Antibody variants against a Salinisphaera shabanensis gamma-glutamylcyclotransferase family protein

The target is a gamma-glutamylcyclotransferase family protein from Salinisphaera shabanensis.

Target sequence: MHQVFVYGTLRPGGRNHHFMATATHLGAYTTPAAFTLLDTGPYPAALDEGKTALVGDVFTVDDDTFAALDRLEDYPVHYTRRKLATDYGDAWVYLWIAAQDPTWPVIDHGDWCRHMREHSDNS

Starting Fv, numbered sequentially along each chain: VH: EVQLVESGGGLVQPGGSLRLSCAASGFTVDDSWIHWVRQAPGKGLEWVAYIAPGQNFTYYADSVKGRFTISADTSKNTAYLQMNSLRAEDTAVYYCARDDYRLPFGEIYFDYWGQGTLVTVSS VL: DIQMTQSPSSLSASVGDRVTITCRASQSIRNYLAWYQQKPGKAPKLLIYSASSLQSGVPSRFSGSRSGTDFTLTISSLQPEDFATYYCQQDNSVPYTFGQGTKVEIK

Here is the predicted structure of the unmutated complex.
Amino acid sequence: MHQVFVYGTLRPGGRNHHFMATATHLGAYTTPAAFTLLDTGPYPAALDEGKTALVGDVFTVDDDTFAALDRLEDYPVHYTRRKLATDYGDAWVYLWIAAQDPTWPVIDHGDWCRHMREHSDNS
Amino acid sequence: EVQLVESGGGLVQPGGSLRLSCAASGFTVDDSWIHWVRQAPGKGLEWVAYIAPGQNFTYYADSVKGRFTISADTSKNTAYLQMNSLRAEDTAVYYCARDDYRLPFGEIYFDYWGQGTLVTVSS
Amino acid sequence: DIQMTQSPSSLSASVGDRVTITCRASQSIRNYLAWYQQKPGKAPKLLIYSASSLQSGVPSRFSGSRSGTDFTLTISSLQPEDFATYYCQQDNSVPYTFGQGTKVEIK
């Protein structure tokens, strides 16, 4: 079993949340203000630097789900992962390490799902 | 050249079983998502299930959940759809399709399709 | 589930006509929409992904656009090889539902 902190499409209401169907949801969590959250378009990218707190959720996942998440995140090519202390114990977080597009907007409030709701009708 | 070739379709009685194959060439099935889409005679397209890269992670439409099982054999570069407890409403041409998930990440669209294989469920 | 409603169900048009097909999502799906063309007896072929991006090898007379939850496929000048049925599909969330299809017939 692994603990994973998710801040993007894997969160409840996110387009890939069905990957978490067998996971146990431990609860919501907001990180320290130590990241940058970027909008790549179809998904967010969190950088392991900056002044933004990430809004997310912590799950317990089995080995099969964890391997599926590594593949979904193209670990270790586009995302790396590291342990993050949370109110639920240490949890893995996926962090962007590939090339960045300077046109990607910054999500200053750190909440991908809120960002998606607020921008869902733009064209 | 990317190709997908379905096989294993045929006539089967209600309650019977059939296994469809989706043989891939020009790419490795572990590096893509493989979807099954079906089309009843004279009707539209219906998404059925997929298997996600590298993990045997599977997801099914409610209409087939519990009756169909999707799998892959890496050594044969082939995906399979095992169909059990078949019903008349499962009569359709079954396509397998490649989802080039890696570019761009998070988008689902089927860039290559097989030719389809007909499954007829009739008394 | 997200419902995708296409209109019209069928249409007849002449070579050279501008053809417009619409697809409406039952909820917001952002740009997570693809368009497919299917000719009789053949597998579907991808035309447009991400609502407006043209797939490689697809003629430029095809275009896609979005306004809110309404999506449009346009064929700027219909050609004889464009006789087909067209489907939209959303990829916002499972199940990845298709519209019911639009059959384009050449007069």
């Amino acid at each position: 079993m692994h603990q994973v902190f998710v801040y993007g499409t894997l969160r409840p209401g996110g387009r890939n949340h069905h990957f978490m169907a067998t996971a146990t949801h431990l609860g919501a969590y907001t990180t320290p203000a130590a990241f940058t959250l970027l909008d790549t378009g179809p998904y967010p990218a969190a950088l392991d630097e900056g002044k933004t707190a990430l809004v997310g959720d912590v799950f317990t996942v089995d080995d099969d789900t964890f391997a599926a998440l590594d593949r979904l995140e193209d670990y270790p090519v586009h995302y790396t992962r590291r342990k993050l202390a949370t109110d639920y114990g240490d949890a893995w977080v996926y962090l962007w390490i590939a090339a960045q597009d300077p046109t990607w907007p910054v999500i200053d409030h750190g909440d991908w799902c809120r960002h998606m709701r607020e921008h869902s009708d733009n064209s | 050249e990317v190709q997908l070739v379905e096989s294993g379709g045929g006539l089967v009685q209600p309650g019977g079983s059939l296994r469809l194959s989706c043989a891939a060439s020009g790419f490795t099935v572990d590096d893509s998502w493989i979807h099954w889409v079906r089309q009843a005679p004279g009707k539209g397209l219906e998404w059925v299930a997929y298997i996600a890269p590298g993990q045997n992670f599977t997801y099914y439409a409610d209409s087939v959940k519990g009756r169909f099982t999707i799998s892959a054999d890496t050594s044969k570069n082939t995906a399979y759809l095992q169909m059990n407890s078949l019903r008349a409403e499962d009569t359709a041409v079954y396509y397998c399709a490649r989802d080039d998930y890696r570019l761009p990440f998070g988008e689902i669209y089927f860039d290559y399709w097989g030719q389809g294989t007909l499954v007829t469920v009739s008394s | 589930d997200i419902q995708m409603t296409q209109s019209p169900s069928s249409l007849s048009a002449s070579v050279g006509d501008r053809v417009t097909i619409t697809c409406r999502a039952s909820q917001s799906i952002r740009n997570y929409l693809a368009w497919y063309q299917q000719k009789p007896g053949k597998a579907p072929k991808l035309l447009i992904y991400s609502a407006s991006s043209l797939q490689s090898g697809v003629p430029s007379r095809f275009s896609g656009s979005r306004s809110g939850t309404d999506f449009t496929l346009t064929i700027s000048s219909l050609q004889p090889e464009d006789f087909a049925t067209y489907y939209c599909q959303q990829d916002n969330s499972v199940p990845y539902t298709f519209g019911q299809g639009t059959k384009v017939e050449i007069k």

Every structure and binding effect described here is a computed prediction, and none has been measured.

The variant with VH F57G and VL Y32E/D91S/S93E is a weaker predicted binder than the starting design, our template. In the template, VH F57 lies against the target's H18 and F19, while VL Y32 and D91 engage target R15, one by packing and the other through a salt bridge and a backbone hydrogen bond. These changes remove both aromatic rings and the charge at VL 91, probably more than a glutamate elsewhere can repay. The variant cannot be placed reliably on the target, so its own contacts are unknown.

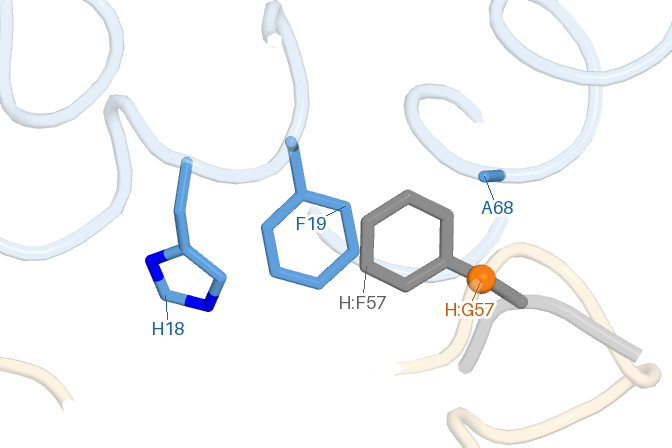
VH F57G near target H18, F19 and A68, with the variant laid onto the template's pose; in the close-ups the old side chain is gray, the new one orange and the target blue. These views use one predicted model apiece and draw its polar contacts as dashes; the text goes by what most predictions agree on, which may be fewer bonds.

With VH A52W/Y101F and VL R30L/V94H, the Fv ranks below the template in predicted binding. VL R30 normally hydrogen bonds to the backbone of target G41 and rests on M116 and S120, and leucine cannot make that bond. VL V94 touches target H18, whereas VH A52 and Y101 contribute little direct contact. The much larger tryptophan may be hard to accommodate in CDR-H2, but with no dependable pose I cannot single out a cause.

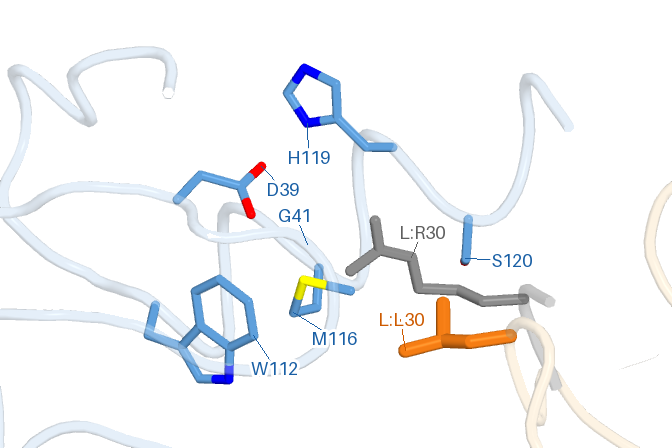
VL R30L near target G41, M116 and S120.

Predicted binding with VH F57H/I108F and VL S93Q/V94Y worsens. VH I108 and VL S93 only graze target R15, so the more telling changes are probably the two beside target H18. Histidine gives VH 57 a smaller, more polar ring, and tyrosine puts a bulky one where VL V94 had been. The model settles on no clear arrangement, so poorer packing around H18 is only an inference.

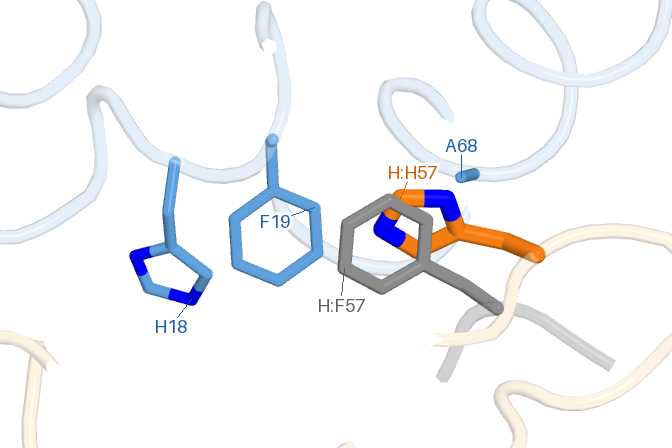
VH F57H beside target H18, F19 and A68.

Combining VH D30Y with VL R30L pushes predicted binding downward. In the template, VH D30 makes a backbone hydrogen bond to target R71, and tyrosine removes a negative charge near that arginine. The VL leucine again gives up the bond to target G41. Either could matter, and the complex is too uncertain to separate them.

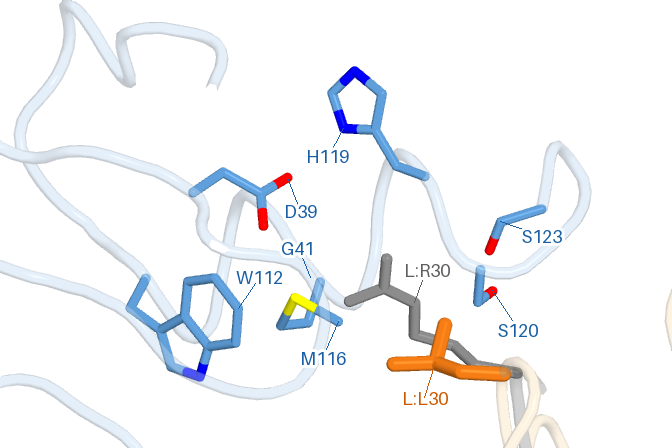
VL R30L with target G41, W112, M116 and S120 among the surrounding residues.

For VH Y50R/G106D with VL Y32G/D91T, the predicted affinity is down. VH Y50 hydrogen bonds to target H18, and VH G106 and VL Y32 and D91 all meet target R15. An aspartate at VH 106 might seem a good partner for that arginine, but it arrives as the existing salt bridge and the tyrosine packing are taken away. No credible pose emerges to show whether it reaches R15.

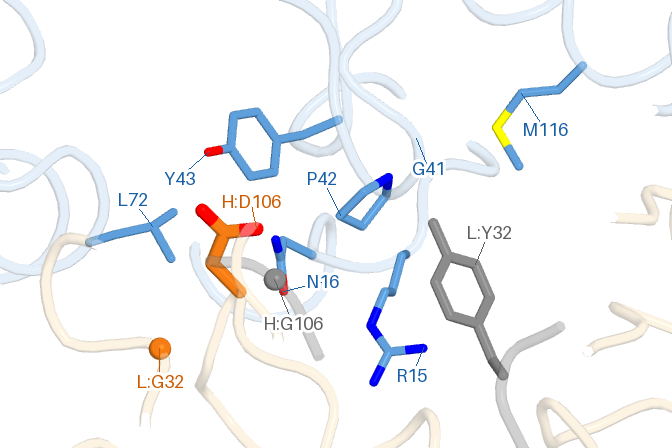
VH G106D and VL Y32G around target R15, N16, P42 and Y43.

The call on VH D30E/Y50A is reduced binding in the model. The first change keeps the negative charge near target R71 and merely lengthens the side chain. The second strips away the ring and hydroxyl with which VH Y50 reaches target H18. I suspect the alanine more, although it is not tested alone and the variant's placement is unresolved.

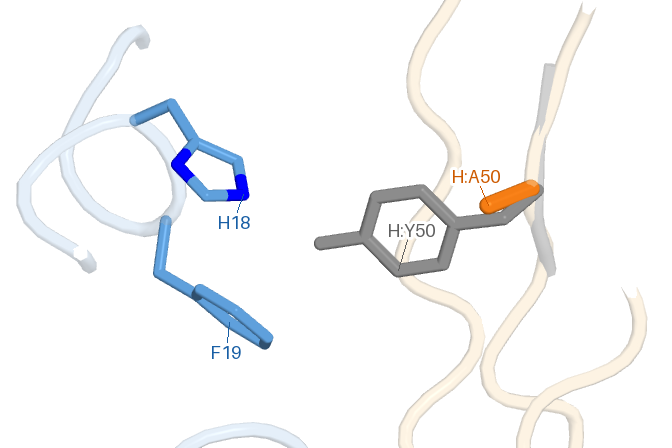
VH Y50A near target H18 and F19, with the variant laid onto the template's pose.

The variant carrying VH P53A/F57Y/F105L and VL Y32F is predicted to bind more weakly than the template. These are mostly conservative changes. VH 57 gains a hydroxyl beside target H18 and F19, VL 32 loses one where the tyrosine had hydrogen bonded to the backbone of target P42, and VH 105 loses the ring that lay on target Y43. VH P53 hardly touches the target but may help shape CDR-H2. Again there is no trustworthy pose, and keeping the rings at VH 57 and VL 32 is not enough in this combination.

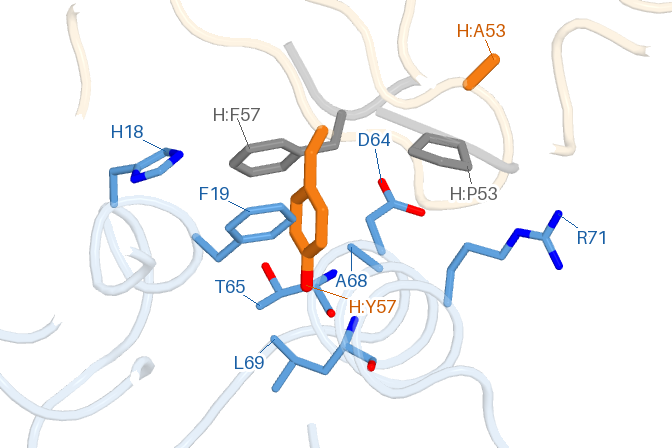
VH F57Y and P53A near target H18, F19, A68 and R71, with the variant laid onto the template's pose.

With VH Q55L/L103P/G106T and VL R30Y, the Fv ranks far above the template as a predicted binder. VH Q55 had rested on target A68 and R71; leucine keeps both and adds F19 and L72, a largely nonpolar helical surface that should suit it better than an amide. VH P103 touches target D74, where the leucine had no steady partner, and the unchanged VH P104 now lies against target Y43, H78 and Y79. Consecutive prolines may stiffen CDR-H3 in a useful shape.

VH T106 retains the backbone hydrogen bond to target R15. VL Y30 stays on target M116 and S120 without the bond to G41, so that bond is apparently dispensable here and may not explain the earlier R30L results. The four changes share the credit, and this variant becomes the template.

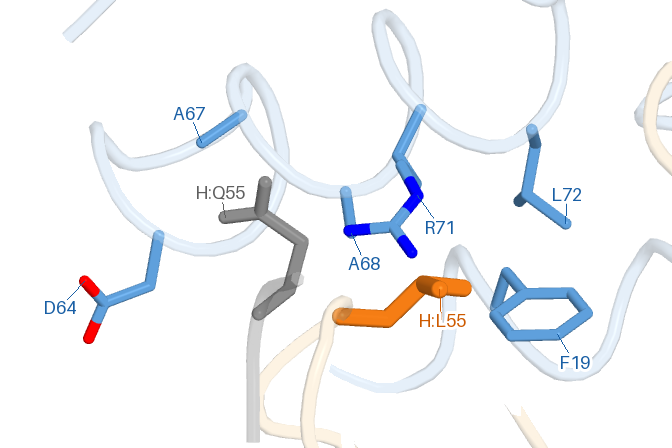
VH Q55L among target F19, A68, R71 and L72.

Predicted binding with VH F57V/T106L and VL S28T/Y32S falls sharply. Valine and serine remove the rings that cover target H18 and F19 on one side and R15 on the other. VH 106 bonds to target R15 through its backbone, which leucine could do in principle, but a larger, nonpolar side chain may fit poorly by that polar loop. VL S28 only brushes target S120. Without a reliable pose, these remain suspicions.

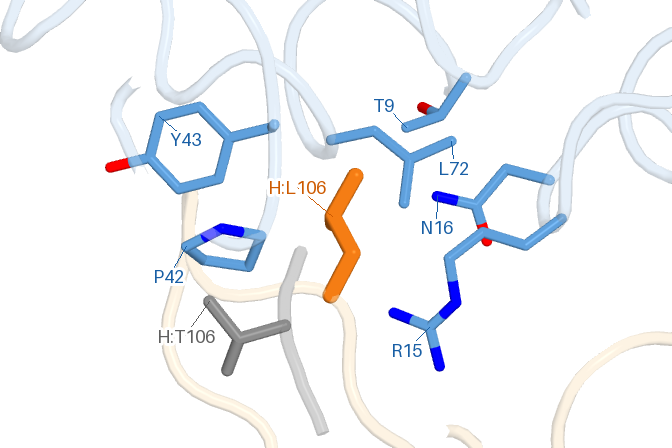
VH T106L near target R15, N16, P42 and Y43.

Introducing VH W33Y/L55Y/P104A and VL V94L drives predicted binding steeply downward. VH W33 and L55 both lie on target F19, and the changes shrink one while enlarging the other. Alanine at VH 104 offers less surface to target Y43, H78 and Y79 and frees the backbone, while VL 94 grows beside target H18. Several packing sites are disturbed at once, and the model finds no convincing complex.

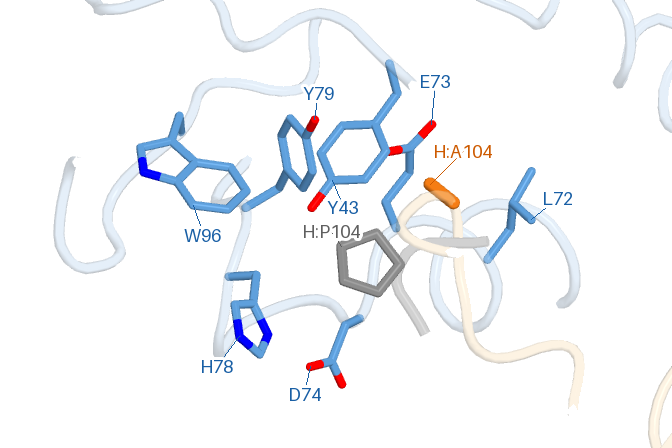
VH P104A facing target Y43, H78 and Y79.

For VH L55M/P103S/P104I with VL Y32N, the predicted affinity is lower. Here the pose is clear enough to read. VH M55 covers the same target residues as leucine did. VH S103 moves from target D74 to L72, and VH I104 keeps Y43 but trades H78 and Y79 for packing and a backbone hydrogen bond with L72. VH F105 picks up target D74 and H78, while VH T106 loses its bond to R15.

VL N32 hydrogen bonds to target R15, but the tyrosine's packing there and its bond to P42 are gone. My reading is that CDR-H3 rearranges without its prolines, and the new contacts do not make up for those lost from it and from VL 32.

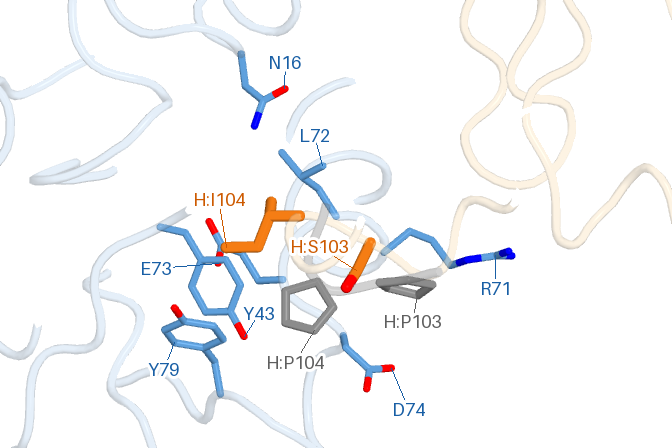
VH P104I and P103S near target Y43, L72, D74 and Y79.

The call on VH Y50H/P104N with VL Y30D/Y96N is a large loss of predicted binding. Histidine is probably too short to reproduce the VH Y50 bond to target H18. Asparagine puts a polar group where VH P104 meets the target's aromatic cluster, and aspartate puts a charge where VL Y30 lies on target M116. VL Y96 makes only glancing contact with target H18. The variant has no well-defined pose, so the loss belongs to the whole set.

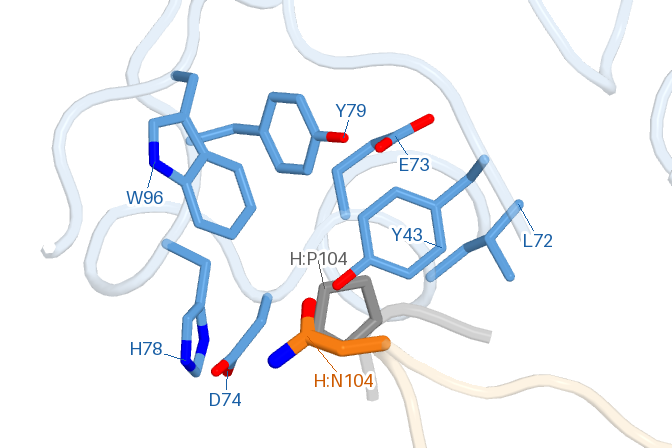
VH P104N beside target Y43, H78 and Y79.

The variant with VH Y50F/G54W/Y101L and VL N92S is a much weaker predicted binder than the template. Phenylalanine at VH 50 lacks the hydroxyl for target H18. VH G54 makes a backbone hydrogen bond to target R71, and tryptophan could crowd that approach or distort the turn. VH 101 loses the ring that rests on target L72, while VL N92 has little contact to lose. The docking is too uncertain to say which matters most.

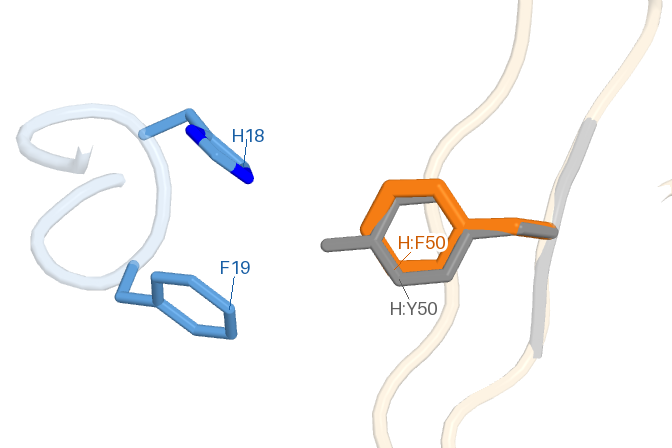
VH Y50F near target H18 and F19, with the variant laid onto the template's pose.

With VH Y101F/F105G, the Fv ranks above the template in predicted binding. VH F101 sits on target L72 as the tyrosine did, a nonpolar contact that needs no hydroxyl. VH F105 had by now only a marginal contact with target Y43, as does the glycine, and VL Y30 loses its contact with target S120. The contacts do not explain the gain; glycine may let the loop relax. Y101F also appeared in an earlier, poorer variant, so its effect alone is unknown. Both changes pass into the template.

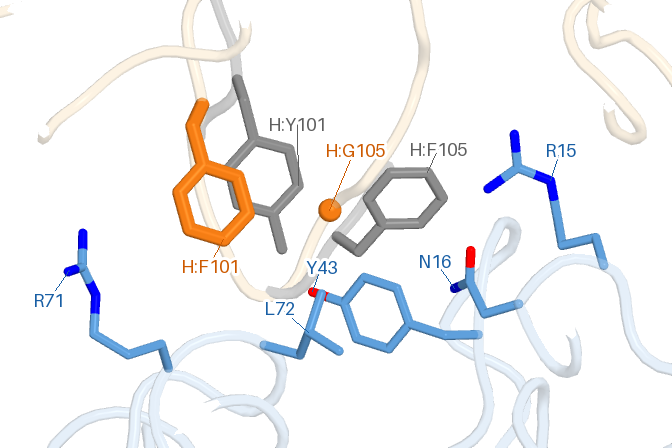
VH F105G and Y101F near target R15, Y43 and L72.

Predicted binding with VH V29F/S32Y/D100R/R102T improves greatly. None of these positions has a steady target contact before or after. The differences appear elsewhere, as VH W33 regains packing on target L72 and VH T106 settles against target N16. I infer that the changes support CDR-H1 and CDR-H3 from behind, though their individual roles cannot be separated. All four are carried into the template.

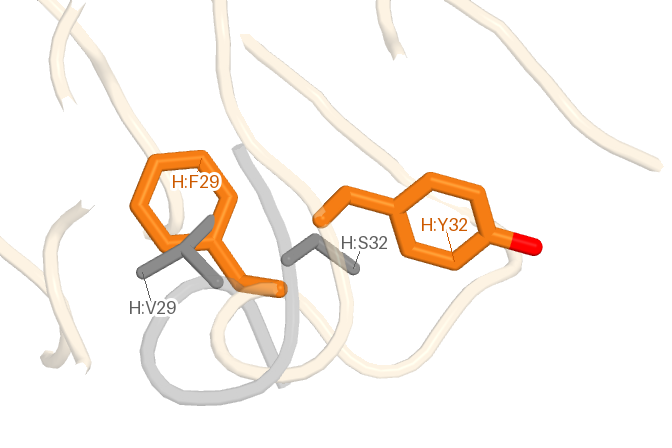
VH V29F and S32Y, with no target residue close enough to be drawn.

Making VH L55T/F57N/Y59L and VL S93A sends predicted binding far downward. The VH changes thin out the CDR-H2 surface that covers target H18, F19, A68 and L72, replacing leucine and phenylalanine with smaller polar residues and removing the VH Y59 ring from H18. VL S93 scarcely meets target R15. Lost nonpolar packing is the likely cause, although no reliable pose confirms it.

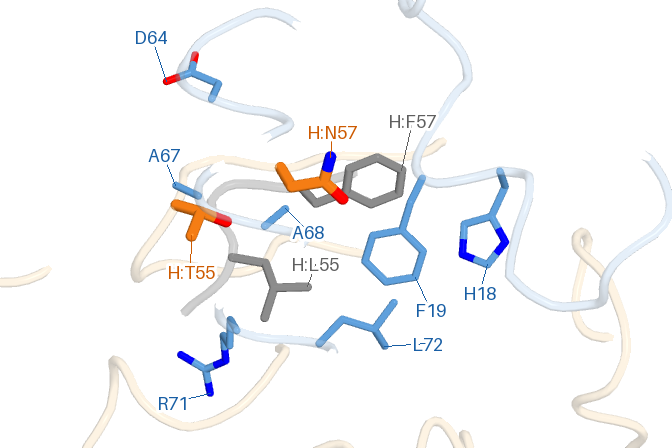
VH L55T and F57N near target H18, F19, A68 and L72.

The best design overall carries VH V29F/S32Y/Q55L/D100R/Y101F/R102T/L103P/F105G/G106T and VL R30Y. It is predicted to bind far better than the start, with a confidently modelled interface.

Final sequence: VH: EVQLVESGGGLVQPGGSLRLSCAASGFTFDDYWIHWVRQAPGKGLEWVAYIAPGLNFTYYADSVKGRFTISADTSKNTAYLQMNSLRAEDTAVYYCARDRFTPPGTEIYFDYWGQGTLVTVSS VL: DIQMTQSPSSLSASVGDRVTITCRASQSIYNYLAWYQQKPGKAPKLLIYSASSLQSGVPSRFSGSRSGTDFTLTISSLQPEDFATYYCQQDNSVPYTFGQGTKVEIK

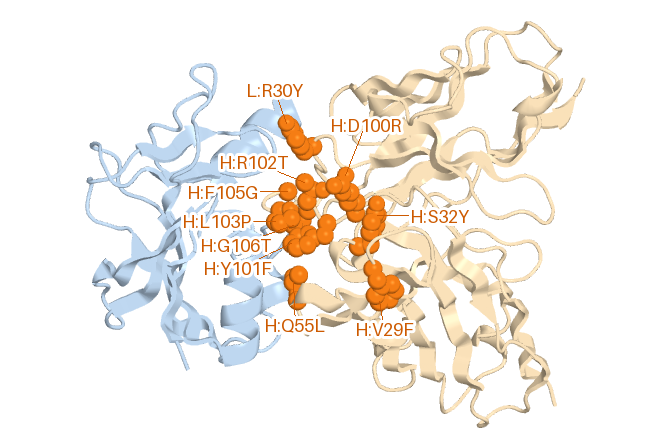
The whole final complex, with the target pale blue, the binder pale orange and side chains that differ from the start as orange spheres.

The predictions favor nonpolar cover over the target's F19, A68 and L72, supplied by VH W33, L55, F57 and F101, with a small VH G54 bonding through its backbone to target R71. Target H18 is best served by the VH Y50 hydroxyl and packing from VH F57, VH Y59 and VL V94. Prolines at VH 103 and 104 suit target D74 and the Y43, H78 and Y79 cluster. Around target R15 and N16, the favored partners are an acidic VL D91, an aromatic VL Y32 that also bonds to target P42, and a small polar VH T106. At the edge, VL Y30 covers target G41 and M116, and VL R66 bonds to the backbone of target S120.

The predictions argue against small or polar replacements on the nonpolar patch, extra bulk at VH 54 or VL 94, and loss of the CDR-H3 prolines. Every variant that alters VH Y50, VH F57, VL Y32, VL D91 or VL V94 fares worse, though always alongside other changes. With those contacts preserved, the predictions also favor exploring loop residues that never touch the target but may position the ones that do.